Minibinder mutations against a bacterial SMI1 / KNR4 family protein

This site on a bacterial SMI1 / KNR4 family protein sets aromatic and aliphatic side chains beside a group of loop glutamates. A binder has to cover the nonpolar surface without leaving those charges buried and unpaired. All structures and outcomes here are computed predictions, and none comes from an experiment.

Target sequence: MLSEKIKNYLIESRLYDDTADEAYQKVMSNLGIDLETPFAQFNLYTNAVTFTGNRAELYNVCWFAINSIYYEQMASMRSVFRLPEEYIPLDSFEGEGGFFYNRNTGEVLELTLGKVYEDFQQGRLKPQWPDFNTFLEWYFDLS

Starting binder sequence: MKFMPYFVATKKYAFFIRLELKDGEFIIRGRAYDKRNLNEFRKERTARVNMTDEEFDDLEFQQRVVAKFIEKVIKEIEK

Modelled complex:
């Protein structure tokens, strides 16, 4: 479940919308993501296209899945970056870095080109956030 | 404002592209990397795009703009 700290931040920032869009729910289903997860709750109940925080602008993944070539982008990134299938992108990888969500574990990984990417390819890089609530607290500077 | 990011893999290159409305103008920016070695930067290009708000909201039109941009960048790399 999305934490109360994150939900309160979204409400106070006027980003929260307690009406779940049926099309957004279908995106979560297509991605194989449980609607009760913090990741799903965040994307279902926000009314922004992107969010501002640490690093690059973060996607509402549901919006991009519907209104962009997100699925093609995801497949291409998987192939080019040699990512395991469970990772999905959370941003555009602008600035030669970006965030990826692991659908199986709920972990979040930041990749950057250079040594970080090489370490990832060699199996030496671990996800930096253990779950999506922790990632969002860091991303929105709420710790 | 309005923007749309793209990641596009071609035969040889991976492109990170942003099409955006900035200061009343539509601008396309892209960076190209070697597809098999993403640490090898190849080219960056920024260009103005003549388009309307309605054309920007048309995903098929956006894709044509991005495709033409990519073709130009590839020609520049391979000259």
């Amino acid at each position: 479940m999305l934490s109360e700290k994150i939900k309160n931040y979204l409400i106070e920032s006027r980003l929260y919308d307690d009406t779940a869009d049926e099309a957004y729910q279908k995106v979560m289903s297509n991605l194989g993501i449980d609607l009760e997860t913090p990741f799903a709750q965040f994307n279902l109940y926000t009314n922004a296209v992107t969010f501002t925080g640490n690093r690059a602008e973060l996607y509402n993944v549901c919006w991009f899945a519907i209104n962009s070539i997100y699925y093609e982008q995801m497949a291409s990134m998987r192939s080019v970056f040699r990512l395991p299938e469970e990772y999905i992108p959370l941003d555009s990888f602008e600035g030669e870095g970006g965030f990826f969500y692991n659908r199986n574990t709920g972990e979040v990984l930041e990749l950057t080109l250079g040594k970080v990417y090489e370490d990832f390819q060699q199996g030496r890089l671990k996800p930096q956030w253990p779950d999506f609530n922790t990632f969002l607290e860091w991303y929105f500077d709420l710790s | 404002m309005k923007f749309m990011p793209y990641f596009v893999a071609t035969k040889k290159y991976a492109f990170f592209i942003r099409l955006e409305l900035k200061d009343g103008e539509f601008i396309i920016r892209g960076r190209a990397y070697d597809k098999r070695n993403l640490n090898e930067f190849r080219k960056e290009r920024t260009a103005r795009v003549n388009m309307t708000d309605e054309e920007f909201d048309d995903l098929e039109f956006q894709q044509r703009v991005v495709a033409k941009f990519i073709e130009k960048v590839i020609k520049e790399i391979e000259k």

Each candidate is made from the current lead, initially the starting binder, and compared with it.

1. With glycine in place of Arg18, the candidate comes out far behind in the prediction. From the binder's second strand, arginine forms salt bridges with target Glu57 and Glu94. Glycine has no side chain to offer, and no reliable binding arrangement emerges. Lost charge pairing is a likely cause, perhaps along with a looser strand.

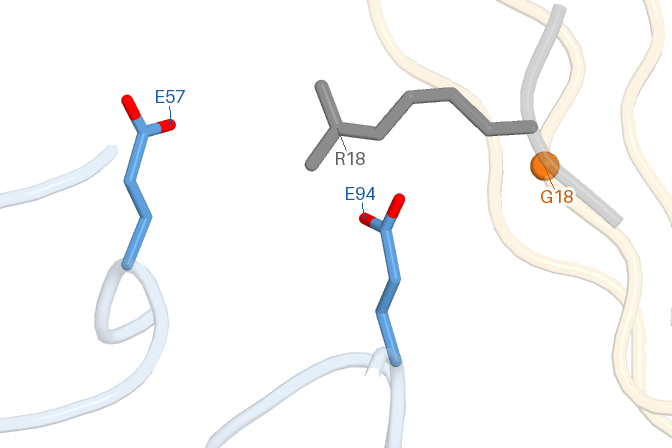
Glycine in place of Arg18 near target Glu57 and Glu94, with the old side chain gray, the new residue orange and the target's residues blue. Dashes in these pictures mark polar contacts in a single prediction; the text follows the consensus of the predictions, so the two can differ.

2. Asparagine in place of Tyr33 and tryptophan in place of Leu38 have a negative predicted effect. On the binder's third strand, the shorter asparagine loses tyrosine's hydrogen bond to target Glu96, and binder Arg31 loses its salt bridge there. The loop tryptophan still meets target Val80, Phe81 and Leu113, but not Tyr117. Either mutation could be responsible.

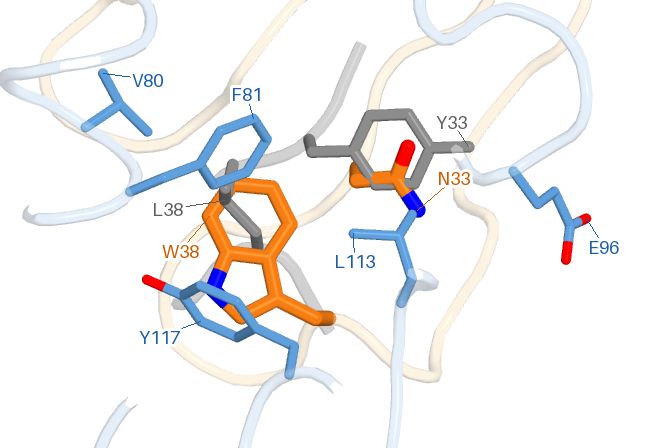
Tryptophan in place of Leu38 and asparagine in place of Tyr33, with target Val80, Phe81, Glu96 and Leu113.

3. Proline in place of Met1 and glycine in place of Asn37 raise predicted affinity, and this candidate becomes the current lead. Neither original loop residue has a steady partner. Proline now rests against target Val49 and glycine grazes target Tyr117, although binder Leu38 leaves Tyr117 and binder Asn39 gives up hydrogen bonds to target Gly114 and Glu118. The gain may come from the new nonpolar contact or from glycine's backbone freedom.

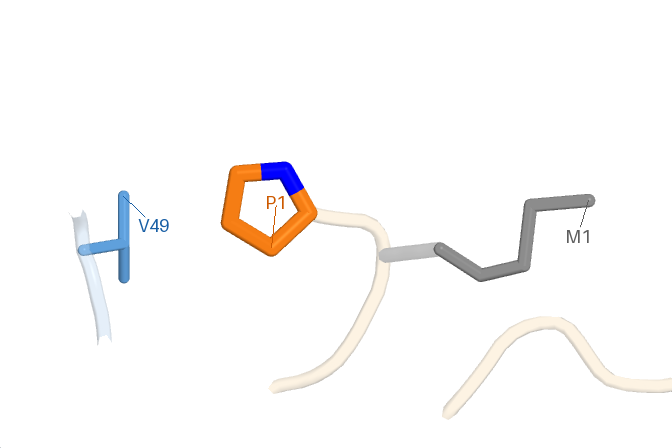
Proline in place of Met1 beside target Val49, with the old binder overlaid on the new pose.

4. Glutamate in place of Phe3 and histidine in place of Leu59 are predicted to be very damaging. In the current lead, the first-strand phenylalanine lies against target Thr50 and the second-helix leucine against target Ser68. The candidate cannot be placed with confidence. Adding negative charge near an acidic surface may be costly, but the histidine could also contribute.

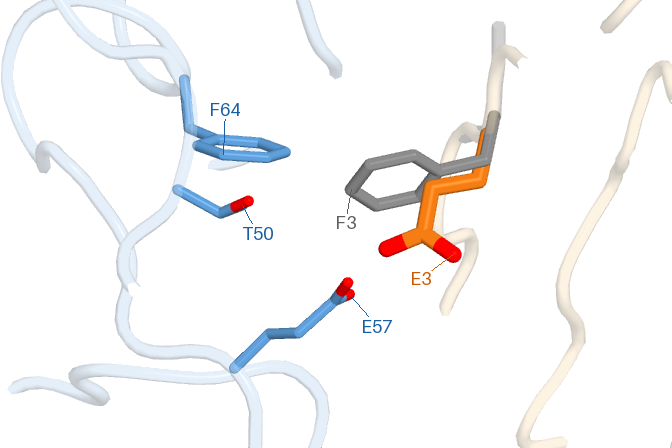
Glutamate in place of Phe3, overlaid on the earlier pose, with target Thr50, Glu57 and Phe64.

5. Predicted affinity falls steeply with glutamate in place of Arg18. An acid now occupies the position that pairs with target Glu57 and Glu94, and no dependable complex is modelled. Repulsion probably compounds the loss of the salt bridges.

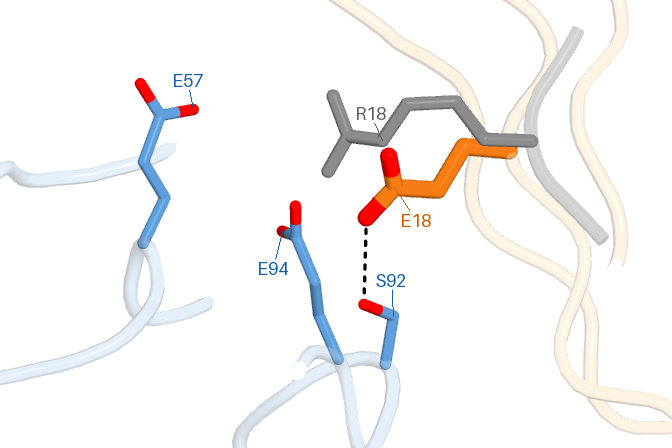
Glutamate in place of Arg18, with target Glu57, Ser92 and Glu94.

6. Aspartate in place of Phe16 and leucine in place of Arg18 have a strongly negative predicted effect. These second-strand positions normally supply a ring against target Phe81 and Phe93 and a positive charge for target Glu57 and Glu94. The candidate's placement is uncertain. Losing arginine could explain that alone, so little can be concluded about aspartate.

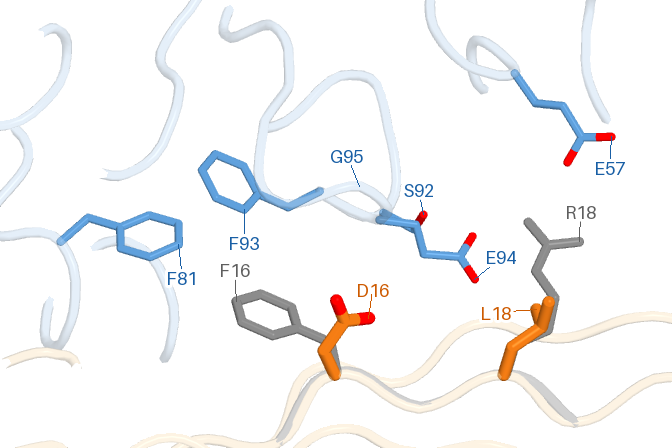
Aspartate in place of Phe16 and leucine in place of Arg18, overlaid on the earlier pose, with target Glu57, Phe81, Phe93 and Glu94.

7. Lysine in place of Arg18 comes out behind in the prediction. It keeps the salt bridge to target Glu94 but not the one to Glu57. Positive charge seems to do only part of the job: arginine's broad guanidinium group can span neighbouring carboxylates more readily than lysine's compact amine.

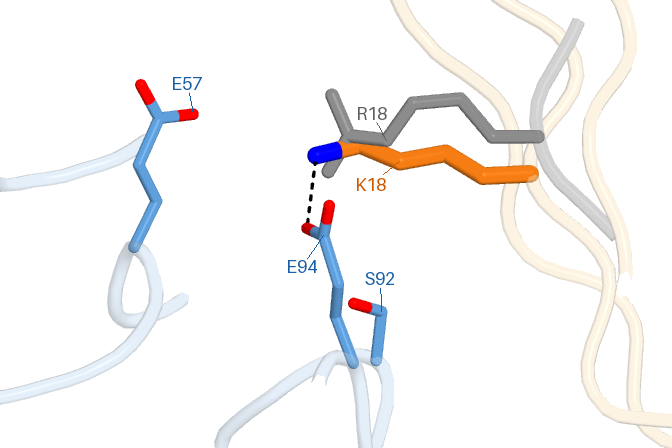
Lysine in place of Arg18, with target Glu57, Ser92 and Glu94.

8. With histidine in place of Met4, the modelled interface deteriorates sharply. Methionine, on the first strand, nestles against target Trp63, Phe64 and Ser68, whereas histidine only brushes target Asn67. This aromatic patch appears to suit a flexible, nonpolar chain better than a polar ring.

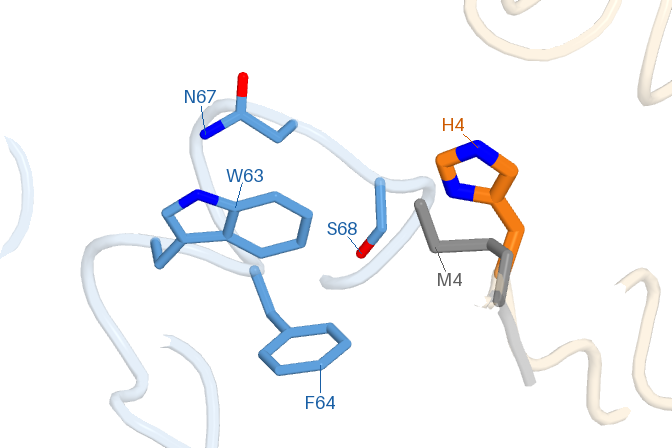
Histidine in place of Met4, with target Trp63, Phe64, Asn67 and Ser68.

9. Asparagine in place of Tyr6 and valine in place of Arg18 leave the candidate far behind in the prediction. The mutations remove the first-strand ring that covers target Ile69 and the charge that pairs with target Glu57 and Glu94. No trustworthy arrangement results, and asparagine's share cannot be separated from the loss of arginine.

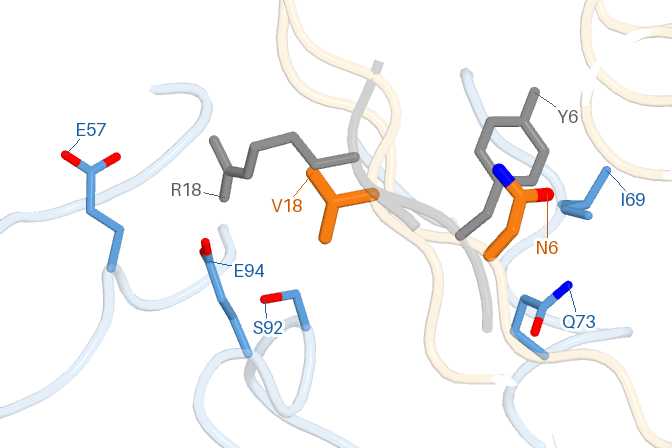
Valine in place of Arg18 and asparagine in place of Tyr6, with target Glu57, Ile69 and Glu94.

10. With threonine in place of Phe16, predicted affinity rises sharply, and the mutation is carried forward. The position trades contact with target Phe81 and Phe93 for contact with Glu94. Meanwhile binder Phe7 reaches target Phe93, and binder Ala14 meets target Val80. Threonine is small and well suited to strands, so it may relieve crowding and let its neighbours settle onto the nonpolar surface.

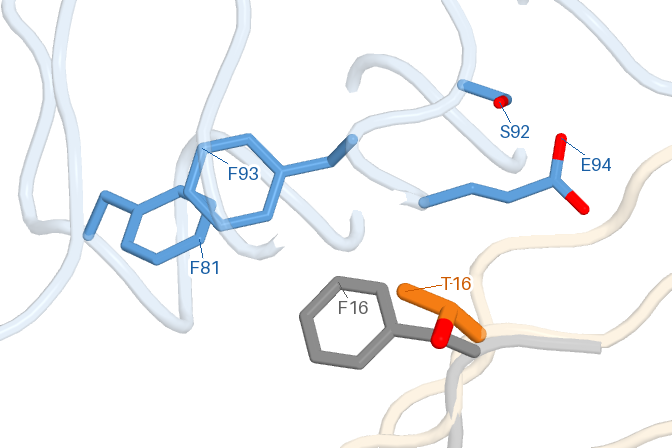
Threonine in place of Phe16, with target Phe81, Ser92, Phe93 and Glu94.

11. Threonine in place of Met4 and methionine in place of Phe7 are predicted to be highly damaging. In the current lead, Met4 lies on target Trp63 and Ser68, while first-strand Phe7 sits among target Gln73, Ser76, Met77, Val80, Phe81 and Phe93. The candidate finds no well-defined position. Threonine may be too short, and methionine may fill the ring's space poorly.

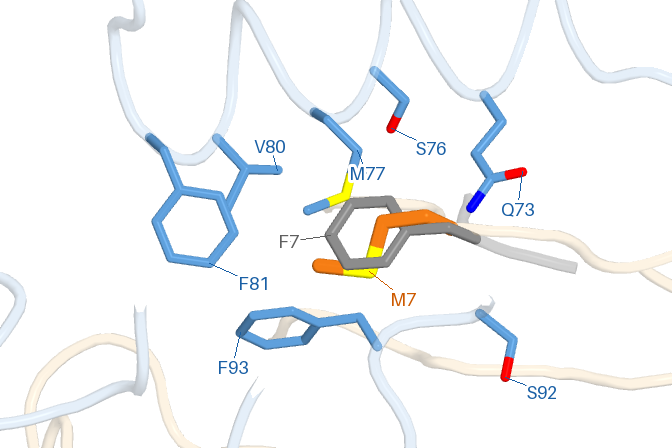
Methionine in place of Phe7, with target Gln73, Met77, Val80, Phe81 and Phe93.

12. Tyrosine in place of Arg18 and phenylalanine in place of Tyr33 make predicted affinity fall a long way. The new tyrosine hydrogen-bonds to target Ser92 and Glu94 but cannot form salt bridges. Phenylalanine still touches target Glu96 but lacks the hydroxyl that bonds to it. Binder Arg29 picks up a salt bridge to Glu94, apparently too little compensation.

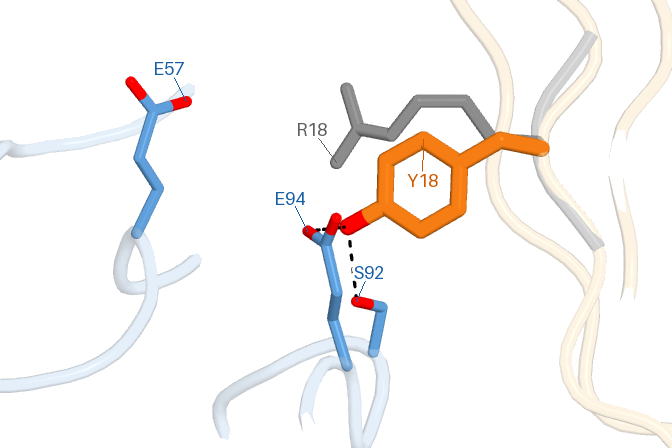
Tyrosine in place of Arg18, with target Glu57, Ser92 and Glu94.

13. For asparagine in place of Tyr6 with leucine in place of Phe7, the predicted effect is strongly negative. The first strand loses adjacent rings, one against target Ile69 and the other in the pocket around target Met77 and Phe81, and the complex is not modelled reliably. Smaller side chains probably cover less nonpolar surface, though neither mutation is tested alone.

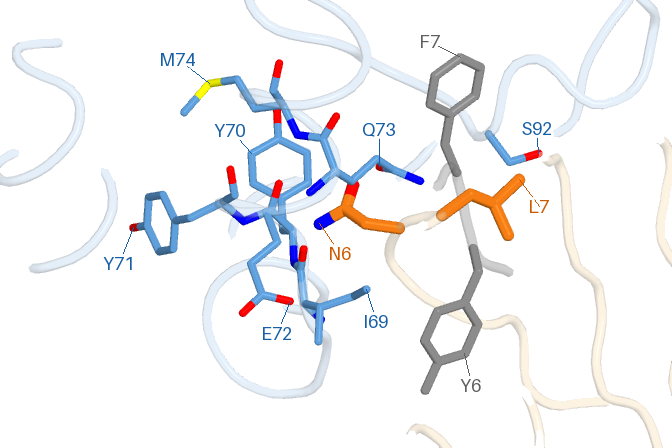
Leucine in place of Phe7 and asparagine in place of Tyr6, overlaid on the earlier pose, with target Ile69, Gln73 and Ser92.

14. With isoleucine in place of Val8 and asparagine in place of Arg36, the modelled interface improves, and both mutations join the current lead. Valine only skims target Ser76, while the larger isoleucine reaches target Ile69, and neighbouring binder Ala9 gains a backbone hydrogen bond to Ser76. The loop asparagine lightly touches target Val80 and Arg82, where arginine has no steady contact. A better seated first strand or less positive charge near Arg82 could explain the gain.

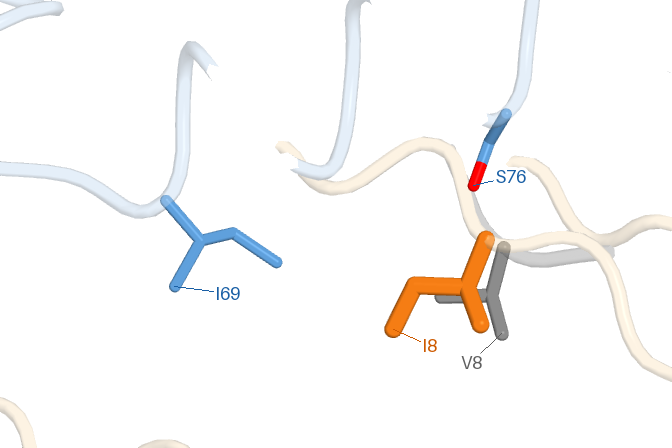
Isoleucine in place of Val8, with target Ile69 and Ser76.

15. Glutamine in place of Tyr33 and tyrosine in place of Leu59 put the candidate far behind in the prediction. Glutamine loses the hydrogen bond to target Glu96, and the bulky helix tyrosine fails to keep leucine's contact with target Ser68. Binder Ile8 and Ala9 also let go of target Ile69 and Ser76, suggesting that the disturbance spreads to the first strand.

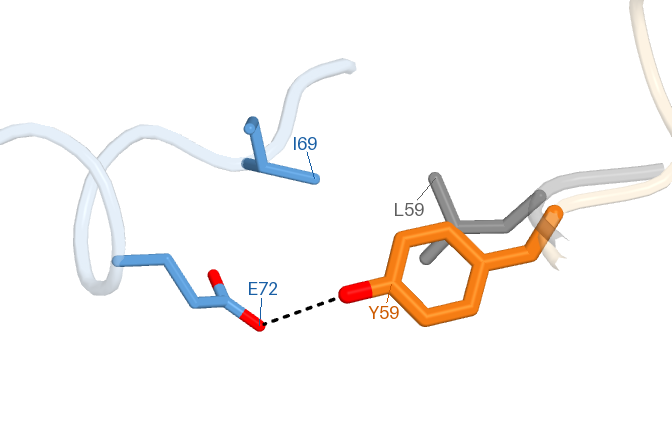
Tyrosine in place of Leu59 near target Ile69 and Glu72, with the old binder overlaid on the new pose.

16. The modelled interface deteriorates severely with serine in place of Met4 and tyrosine in place of Phe7. No convincing bound arrangement remains. Serine is probably too small and polar to cover target Trp63 as methionine does, and tyrosine may force a hydroxyl into the largely nonpolar pocket around target Phe81. Their separate costs are unknown.

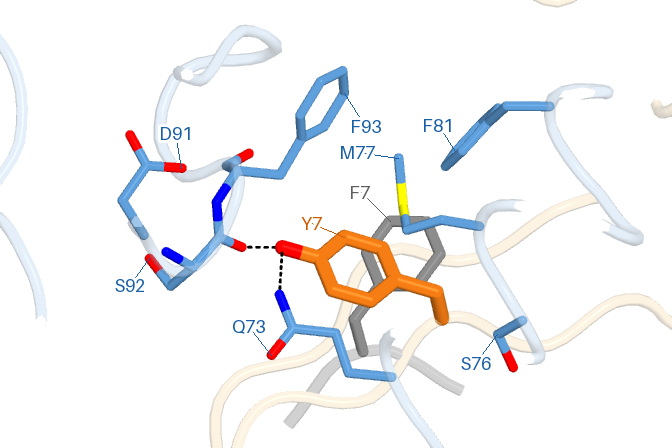
Tyrosine in place of Phe7, with target Gln73, Met77, Phe81 and Phe93.

17. Phenylalanine in place of Met4 and tyrosine in place of Ile17 cause a large fall in predicted affinity. Phenylalanine keeps target Trp63 but loses Ser68, while second-strand position 17 swaps a glancing contact with target Glu94 for one with Ile69. Binder Pro5 and Leu38 part from target Ser92 and Val80 respectively, yet the first strand gains backbone hydrogen bonds to target Tyr59 and Gln73. These mixed changes do not explain the size of the fall.

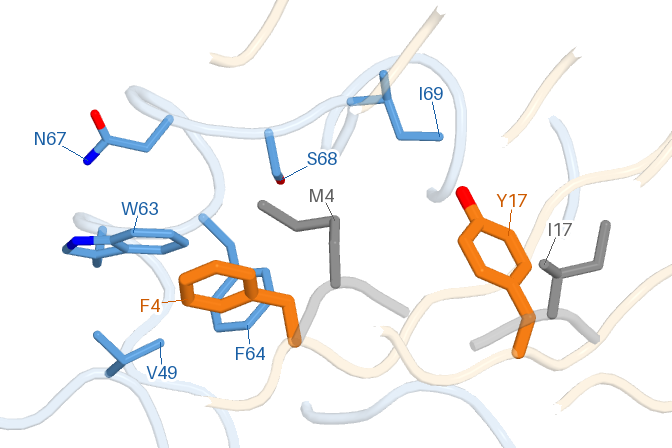
Phenylalanine in place of Met4 and tyrosine in place of Ile17, with target Trp63, Phe64, Ser68 and Ile69.

The best design overall is candidate 14, which comes out far ahead of the starting binder in the prediction and has a confidently modelled interface. It carries proline in place of Met1, isoleucine in place of Val8, threonine in place of Phe16, asparagine in place of Arg36 and glycine in place of Asn37.

Final binder sequence: PKFMPYFIATKKYAFTIRLELKDGEFIIRGRAYDKNGLNEFRKERTARVNMTDEEFDDLEFQQRVVAKFIEKVIKEIEK

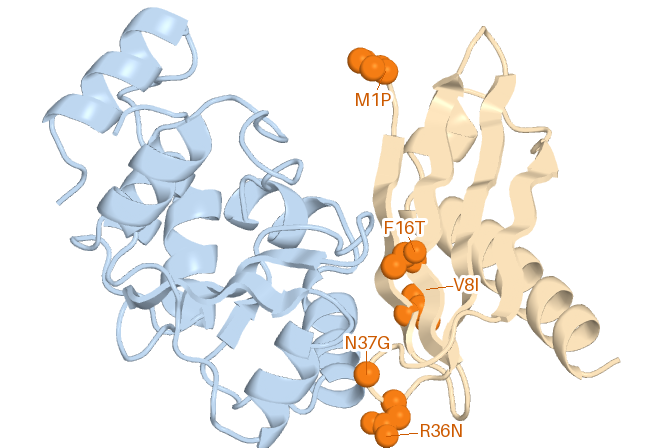
The whole final complex, with the target pale blue, the binder pale orange and the side chains that differ from the start as orange spheres.

The predictions favor a binder whose first strand covers the target's nonpolar surface: flexible Met4 against target Trp63, Pro5 against target Tyr59 and Phe64, Tyr6 and Ile8 on target Ile69, and Phe7 in the pocket lined by target Met77, Val80, Phe81 and Phe93. Of these, only Met4 is tested alone. Nearby, binder position 16 does much better with small threonine than with phenylalanine, and binder Leu38 covers target Val80, Phe81 and Leu113.

At the acidic loops, the predictions favor binder Arg18 bridging target Glu57 and Glu94, a role that even lysine fills only partly. Binder Arg31 and Tyr33 supply a positive charge and a hydroxyl for target Glu96, though Arg31 is untested and the evidence for Tyr33 comes from paired mutations. The changes to avoid are a neutral or acidic residue at binder position 18, a polar one at position 4 and, less certainly, any replacement of the rings at positions 3, 6, 7 and 33.